A nanobody against a Prevotellaceae phosphoribosyltransferase domain-containing protein

The starting design was a 118-residue nanobody (VHH) that sat against a patch of helices and loops on its target, a phosphoribosyltransferase domain-containing protein from Prevotellaceae. All structures and binding changes were computed by a model, not measured.

Target sequence: MKVMAEYTTIITNWKHLKNGLPYKWIVDYASYNAYGNFKLSAEDWEKRDYIVNFKGNSELTTEIDHQQALKKAISDITTLIKETFSDAANQLTLVCIPASTRANTKRRFEEFSKEVCEKTGMANAYPLISWTTKTNPDDGEEEDEYAFDFEAIKGKDILLFDDIIASGSSVCKFADKLKEEGANVIAAIALGKKL

Starting nanobody: QLQLVESGGGLVQAGGSLRLSCTASGSYLLMGWFRQGPGKEREFVASIVRKDGVTYYADSVKGRFTISRDNAKNTLYLQMNSLKSEDTAVYYCAALSYGSGGGLEEHWGKGTRVTVSS

Here is the predicted structure of the unmutated complex.
């Protein structure tokens, strides 16, 4: 038992996912059924737009909108990492959880991970993701598949990133897979948390 | 002032289908449908967020109603399938938009009547 006790003293007052993983986020993403969405404030809508613009695949998100959200996300997440870990950040590896497609993963995480890692001293796991595109025989649609070089993260201390956490089940599943492959998953951070 | 004009209401037999339309005269954040049945309060039916297309449904209509939009025409649709007598109501289009002062404003259409006969 080694660096896990050290990170426990660094990470304080964070919420925990079902698998016990500490996590933190930048903005609340309000989403309600019924009349509740009609009662959201202008600020609530700005927080939603921040997430949507960061994702960058909405038909109503311009490239300028996406780049502004991306720059803000780099700043916000870099600040969170530095405030939490300080110099210890250079011992961590940043793993951004891939989106469902190569294009969305690149749009969201390529520049983001590069800039955050440069500013924090973290190792960058983005290059460990590789892609293939296959035609689905059931419907003829093209489907991206990714592979992750789990051997390269064995023994590493991992900070996970995802754009939004809803129930947390996908983050938990990915974290559990990394642990099975021999990584030490320290925490997860996200741009938004769906309420 | 954002204007909302509904159309598509009418008389339909139980089990049938009907499609409502609502055209907005300007930009919006959120559009949706509410309904008011005889002697009842107005209730939420479905909504869609303009920017990301995320949809929301009342439990009573899930699986039967589909909300959609055509951004080029600034038009909201409600496809109503497997209609029941309890779906009889005046259906109102509603929108949320930014006002001139930076706050949010609700806008409502005049409504379109849907009658489901047994």
């Amino acid at each position: 038992m080694k660096v896990m006790a050290e990170y426990t003293t660094i990470i304080t007052n964070w919420k925990h996912l079902k698998n016990g993983l500490p996590y933190k986020w930048i903005v609340d993403y309000a989403s309600y059924n019924a009349y509740g969405n009609f009662k959201l404030s202008a600020e609530d809508w700005e927080k939603r737009d921040y997430i949507v613009n960061f994702k960058g695949n909405s038909e109503l998100t311009t490239e300028i909108d996406h780049q502004q959200a991306l720059k803000k996300a780099i700043s916000d997440i870099t600040t969170l990492i530095k405030e939490t870990f300080s110099d210890a950040a250079n011992q961590l590896t940043l793993v951004c959880i891939p989106a469902s497609t190569r294009a969305n993963t690149k749009r969201r995480f390529e520049e983001f991970s590069k800039e955050v890692c440069e500013k924090t001293g973290m190792a960058n796991a983005y290059p460990l993701i590789s892609w293939t595109t296959k035609t689905n025989p059931d419907d003829g649609e093209e489907e991206d598949e990714y592979a992750f070089d789990f051997e390269a993260i064995k023994g590493k201390d991992i900070l996970l990133f995802d754009d939004i956490i809803a129930s947390g089940s996908s983050v938990c599943k990915f974290a559990d897979k990394l642990k099975e492959e021999g990584a030490n998953v320290i925490a997860a951070i996200a741009l938004g948390k769906k309420l | 002032q954002l204007q909302l004009v509904e159309s598509g209401g009418g008389l339909v037999q139980a089990g049938g289908s009907l499609r409502l339309s609502c055209t907005a005269s300007g930009s919006y954040l959120l559009m949706g449908w509410f309904r008011q049945g005889p002697g009842k309060e107005r209730e939420f039916v479905a909504s869609i967020v303009r920017k990301d297309g995320v949809t929301y449904y009342a439990d009573s209509v899930k699986g039967r109603f589909t909300i959609s939009r055509d951004n080029a025409k600034n038009t909201l649709y409600l496809q109503m399938n497997s209609l029941k007598s309890e779906d009889t109501a005046v259906y109102y289009c509603a929108a949320l938009s930014y006002g001139s002062g930076g706050g949010l404003e609700e806008h409502w259409g005049k409504g379109t009547r849907v009658t489901v006969s047994s």

Residues were numbered sequentially along each chain, not by an antibody scheme. The binder's Leu29, Leu30, Phe34, Val49, Ala94 and Leu96 gathered around the target's Phe38 and Trp45, while its Tyr98 and Leu104 lay against target Ala42. Elsewhere the interface was more polar, with binder Lys51 and Asp52 forming salt bridges to target Asp65 and Arg48, respectively. Each mutant was made from, and compared with, the best nanobody so far, called the current lead.

The first mutation, p.Leu104Glu, was expected to weaken the complex greatly. The leucine had rested against target Ser41 and Ala42, and with glutamate the nanobody could not be placed reliably. A plausible reason was the cost of partly burying a charge there.

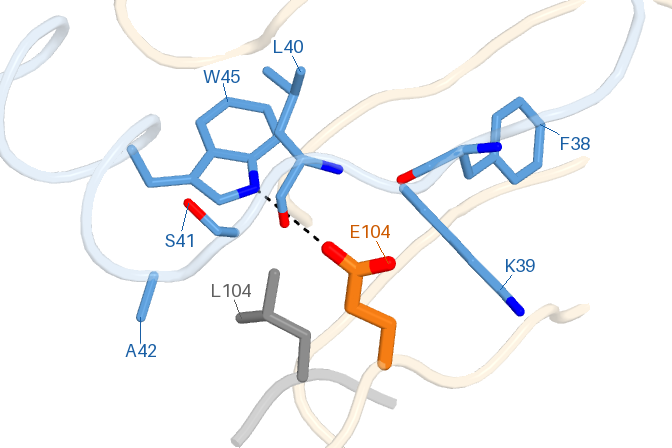
The p.Leu104Glu mutation, with the old side chain gray, the new one orange, and target residues including Ser41 and Ala42 blue. Each close-up shows one of several predicted models, with close polar atoms joined by dashes; some don't hold up in repeat predictions, and the text doesn't count them.

With p.Lys51Trp, binding was predicted to be far poorer. Besides its salt bridge, the lysine had touched target Val52 and Thr61 and hydrogen-bonded to Asn53, with a backbone bond to Ser58. The mutant gave no dependable arrangement, perhaps because a rigid indole could not fit where a flexible chain had lain.

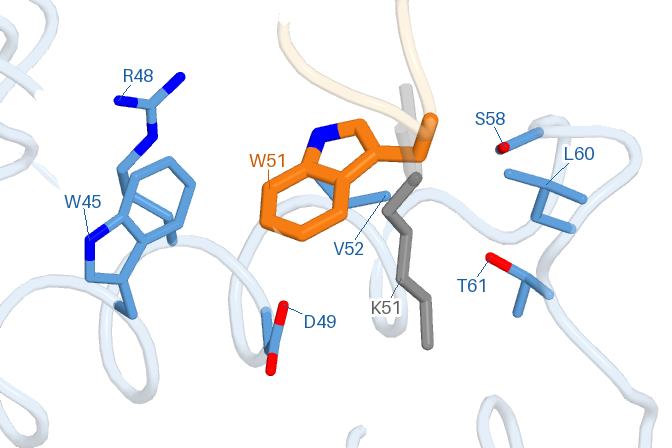
Binder p.Lys51Trp beside target Val52, Ser58, Leu60 and Thr61.

The p.Glu106Phe substitution was about neutral for computed affinity and was not kept. Glutamate had only grazed target Phe38, whereas phenylalanine lay against both Tyr35 and Phe38, and binder Ser47 also settled onto Phe38. Added contact did not by itself make a better design.

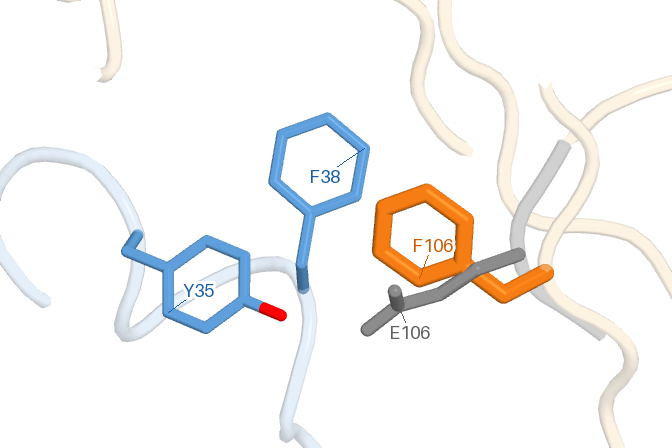
Binder p.Glu106Phe with target Tyr35 and Phe38.

In the modelled complex, the p.Tyr56His mutant bound about as favorably as the current lead, which stayed in place. Histidine kept contact with target Tyr32 and Asn33, lost Asn37, and exchanged a hydrogen bond to Ser31 for one to the Tyr32 backbone. One polar ring apparently stood in for another.

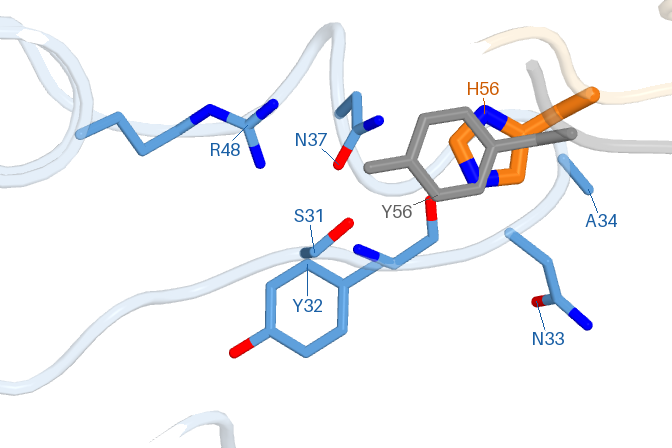
Binder p.Tyr56His near target Ser31, Tyr32, Asn33 and Asn37.

The p.Glu106Ala mutation was expected to weaken the complex. Alanine made no lasting contact with the target, but glutamate had scarcely reached target Phe38, so the contacts explained little. Since phenylalanine was tolerated, size may have mattered more here than charge.

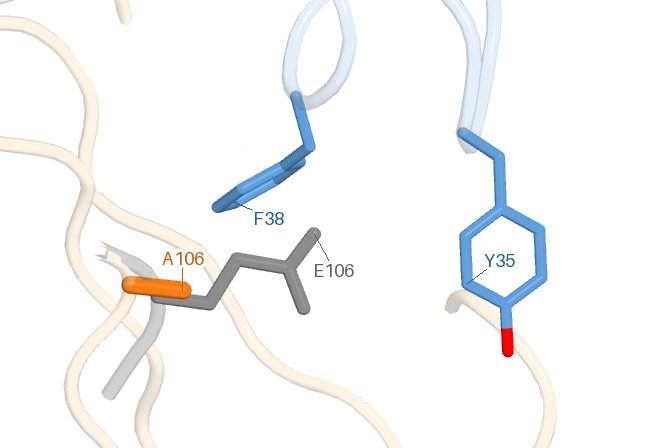
Binder p.Glu106Ala with target Tyr35 and Phe38.

When p.Arg50Glu was made, predicted binding was much poorer. Arginine had leaned on target Leu60 without forming a salt bridge, and the mutant had no trustworthy placement. Reversing the charge may have brought repulsion from a region of the target that carried Glu59 and Asp65.

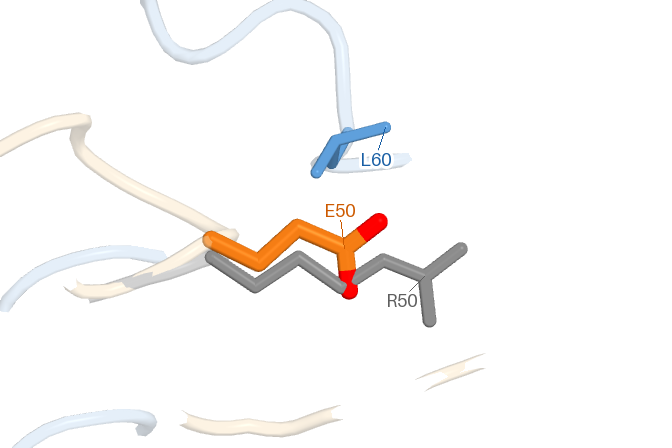
Binder p.Arg50Glu beside target Leu60.

The p.Asp52Trp substitution sharply reduced predicted affinity. Aspartate had paired with target Arg48, hydrogen-bonded to Tyr29 and touched Val52. No reliable complex emerged with tryptophan, which probably suffered from both its bulk and its lack of a carboxylate.

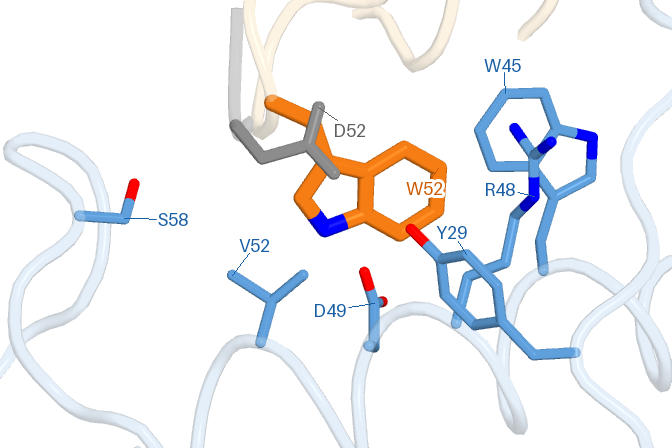
Binder p.Asp52Trp among target Tyr29, Arg48 and Val52.

As modelled, the p.Ser47Val mutant bound less favorably than the current lead. Serine had just brushed target Phe38, and valine did little more with Asn37 and Phe38, while binder Tyr56 lost its hydrogen bond to target Ser31. The branched side chain may have disturbed its neighbors without adding useful packing.

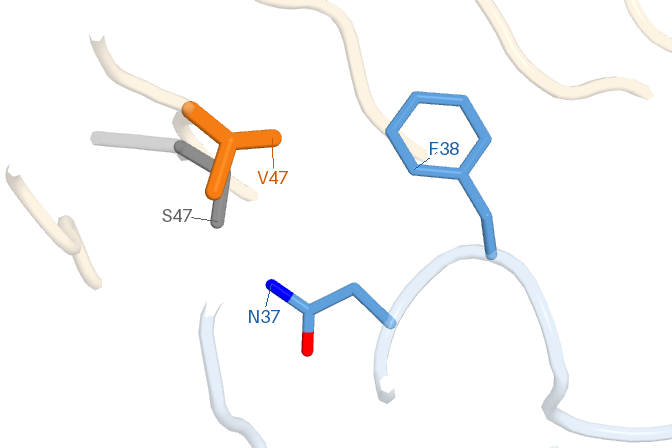
Binder p.Ser47Val near target Asn37 and Phe38.

The p.Leu29Ile mutation was expected to strengthen the complex, and this mutant became the current lead. Both isomers rested on target Trp45, so the contacts did not account for the gain. Isoleucine branches closer to the backbone and may simply have fitted the ring better.

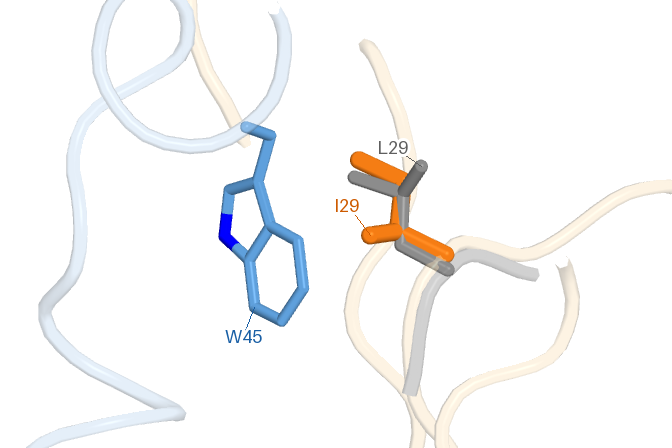
Binder p.Leu29Ile beside target Trp45.

With p.Lys51Tyr added to that lead, binding was predicted to be far poorer. Tyrosine lay against target Asp49, Val52 and Leu60 and kept the backbone bond to Ser58, but gave up the Asp65 salt bridge, the Thr61 contact, and hydrogen bonds to Asn53 and the Leu60 backbone. Binder Asp52 also left target Val52, and binder Tyr56 lost a hydrogen bond it had made to target Arg48 in the lead. New contacts by binder Tyr98 did not compensate. As with tryptophan, the ring seemed a poor fit.

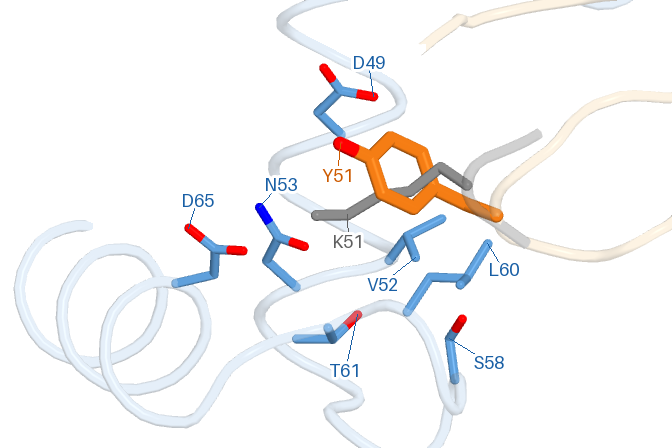
Binder p.Lys51Tyr among target Asp49, Val52, Asn53, Leu60 and Asp65.

The p.Leu30Phe substitution greatly lowered computed affinity. Phenylalanine still met target Phe38 and Trp45 but lost Asn37. Binder Phe34 parted from target Tyr35, and binder Tyr56 lost its bond to target Arg48, although binder Tyr98 gained contacts. A larger residue in this central position may have pushed the surrounding surfaces out of register.

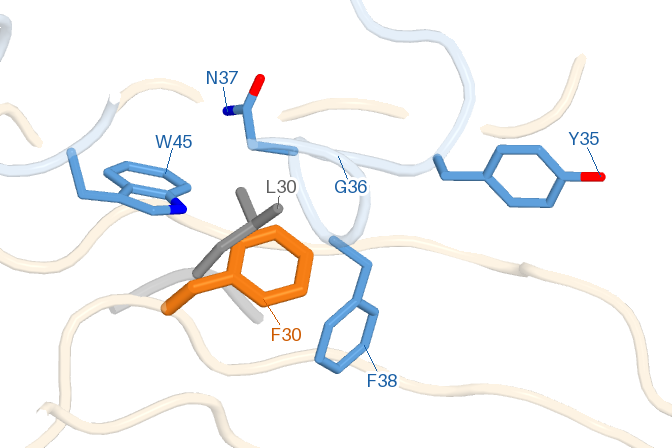
Binder p.Leu30Phe with target Tyr35, Asn37, Phe38 and Trp45.

In the modelled complex, the p.Leu104Phe mutant bound far less favorably than the current lead. Leucine's contact with target Ser41 and Ala42 gave way to an uncertain placement of the whole binder. Because phenylalanine is also hydrophobic, size or shape was the likelier problem.

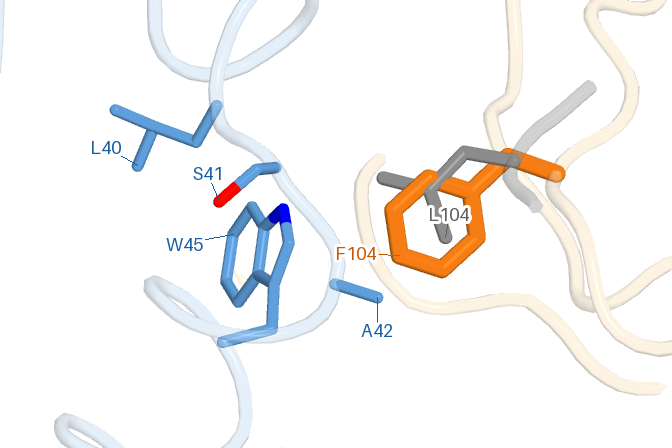
Binder p.Leu104Phe near target Leu40, Ser41, Ala42 and Trp45.

The p.Leu104Thr mutation was expected to strengthen the complex and was carried forward alongside Ile29. Threonine kept the contact with target Ala42 and dropped the one with Ser41. Taken with the glutamate and phenylalanine results, this suggested a tight site suited to a compact, uncharged residue.

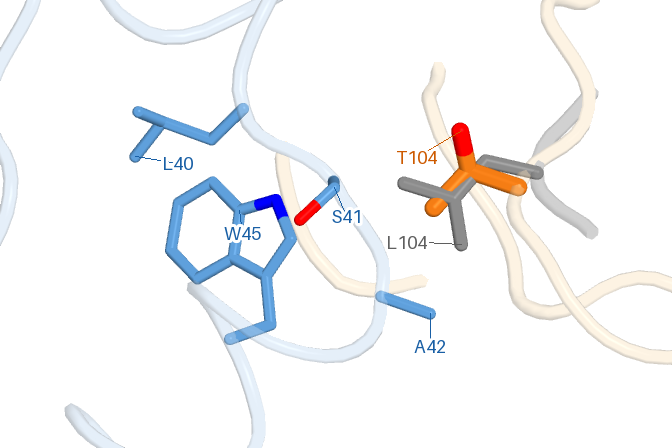
Binder p.Leu104Thr near target Leu40, Ser41, Ala42 and Trp45.

When p.Thr104Tyr was made, predicted binding was much poorer. Threonine had sat against target Ala42, whereas the tyrosine mutant could not be positioned with confidence. Both side chains carry a hydroxyl, so the result again pointed to limited room.

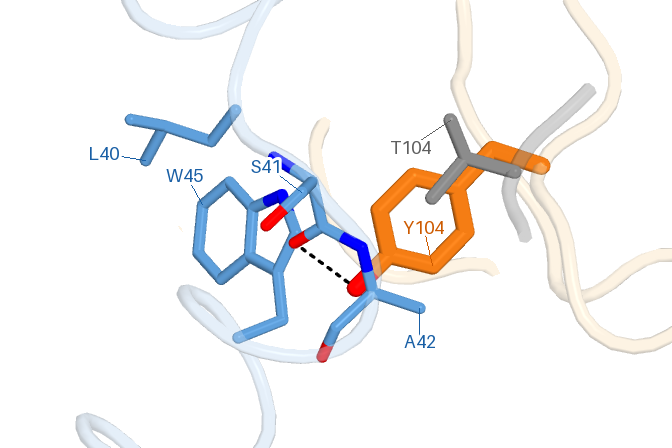
Binder p.Thr104Tyr near target Leu40, Ser41, Ala42 and Trp45.

The p.Gly32Ser substitution cut predicted affinity severely. Neither residue did more than skim target Phe38, but binder Phe34 lost its hold on that ring. Gains elsewhere, including a salt bridge from binder Asp52 to target Arg48 that the current lead lacked, did not offset the change. Glycine may have left space that the aromatic cluster needed.

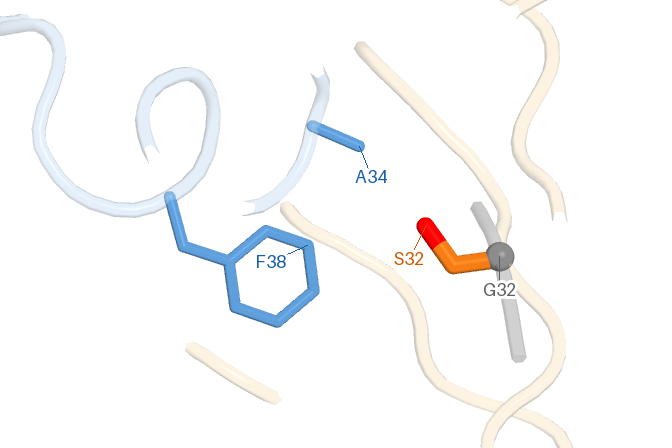
Binder p.Gly32Ser with target Ala34 and Phe38.

As modelled, the p.Lys51Leu mutant bound more favorably than the current lead and replaced it, retaining Ile29 and Thr104. Leucine kept the contacts with target Val52 and Leu60 and the backbone bond to Ser58, and also reached Asp49. The Asn53 hydrogen bond and Asp65 salt bridge disappeared, and binder Tyr56 left target Asn37. Polar bonds compete with water, so nonpolar packing may have been worth more here. Tyrosine had touched the same target residues and fared badly, which suggested that leucine's smaller, aliphatic shape mattered.

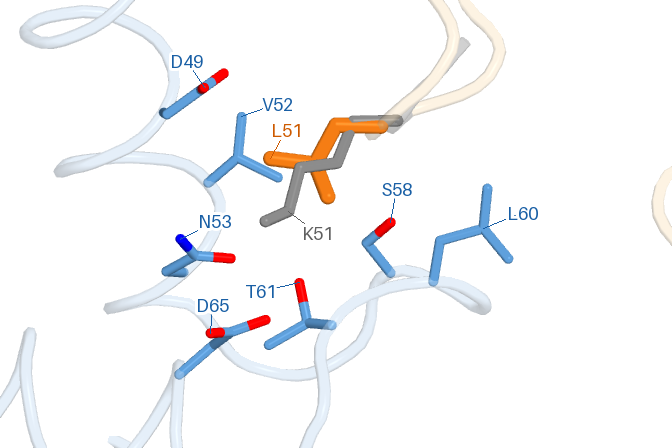
Binder p.Lys51Leu among target Asp49, Val52, Asn53, Leu60 and Asp65.

The p.Val49Met mutation was expected to weaken the complex. Methionine preserved valine's contact with target Trp45 and extended to Asn37, so no lost contact explained the result. The longer, more flexible chain may have been costlier to hold in place.

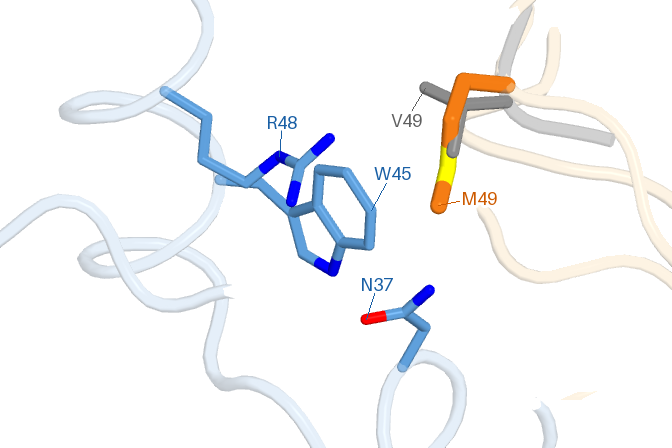
Binder p.Val49Met beside target Asn37, Trp45 and Arg48.

With p.Tyr98Phe, binding was predicted to be comparable, and tyrosine was retained. Both rings lay against target Ala42, Trp45 and Glu46, but only tyrosine hydrogen-bonded to Asp49. Its hydroxyl therefore appeared to contribute little.

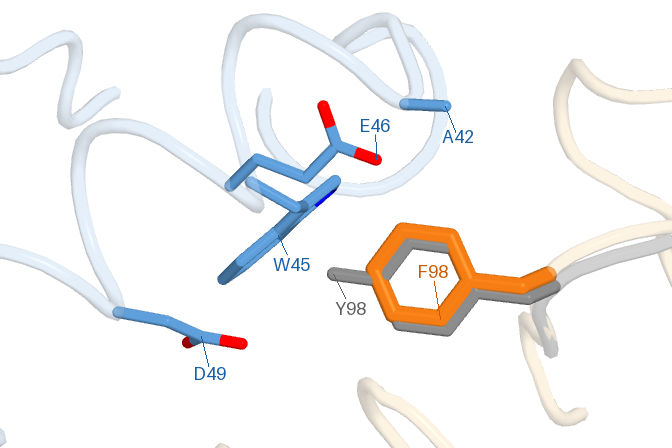
Binder p.Tyr98Phe with target Ala42, Trp45, Glu46 and Asp49.

The best design overall was p.Leu29Ile + p.Lys51Leu + p.Leu104Thr. It was predicted to bind far better than the starting nanobody, and its interface was modelled with confidence.

Final nanobody: QLQLVESGGGLVQAGGSLRLSCTASGSYILMGWFRQGPGKEREFVASIVRLDGVTYYADSVKGRFTISRDNAKNTLYLQMNSLKSEDTAVYYCAALSYGSGGGTEEHWGKGTRVTVSS

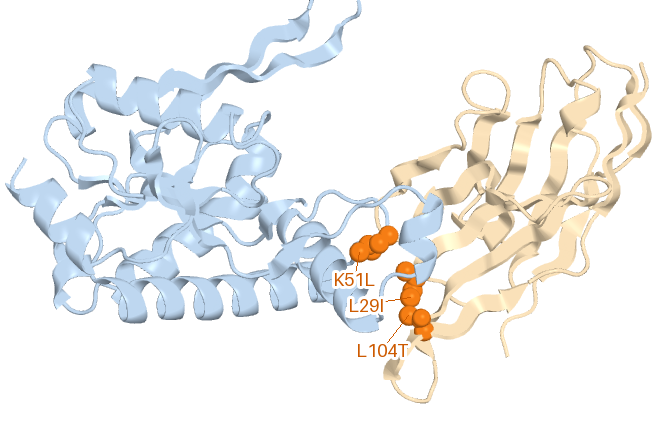
The whole final complex, with the target pale blue, the binder pale orange, and binder Ile29, Leu51 and Thr104 side chains as orange spheres.

Taken together, the predictions favored a closely fitted hydrophobic surface around target Phe38 and Trp45, supplied by binder Ile29, Leu30, Phe34, Val49, Ala94 and Leu96, with either tyrosine or phenylalanine at position 98. They preferred leucine at binder position 51, against target Val52 and Leu60, and compact, uncharged threonine at position 104, against target Ala42. They also favored keeping binder Gly32, Ser47, Arg50 and Asp52, though each was compared with only one alternative. Binder position 56 accepted tyrosine or histidine, and position 106 accepted glutamate or phenylalanine but did worse with alanine.

The predictions argued against aromatic rings at binder positions 30, 51, 52 and 104, glutamate at 50 and 104, and the larger side chains tried at 32, 47 and 49. On this target they appeared to reward side chains of suitable size and shape more than added contacts or polar bonds.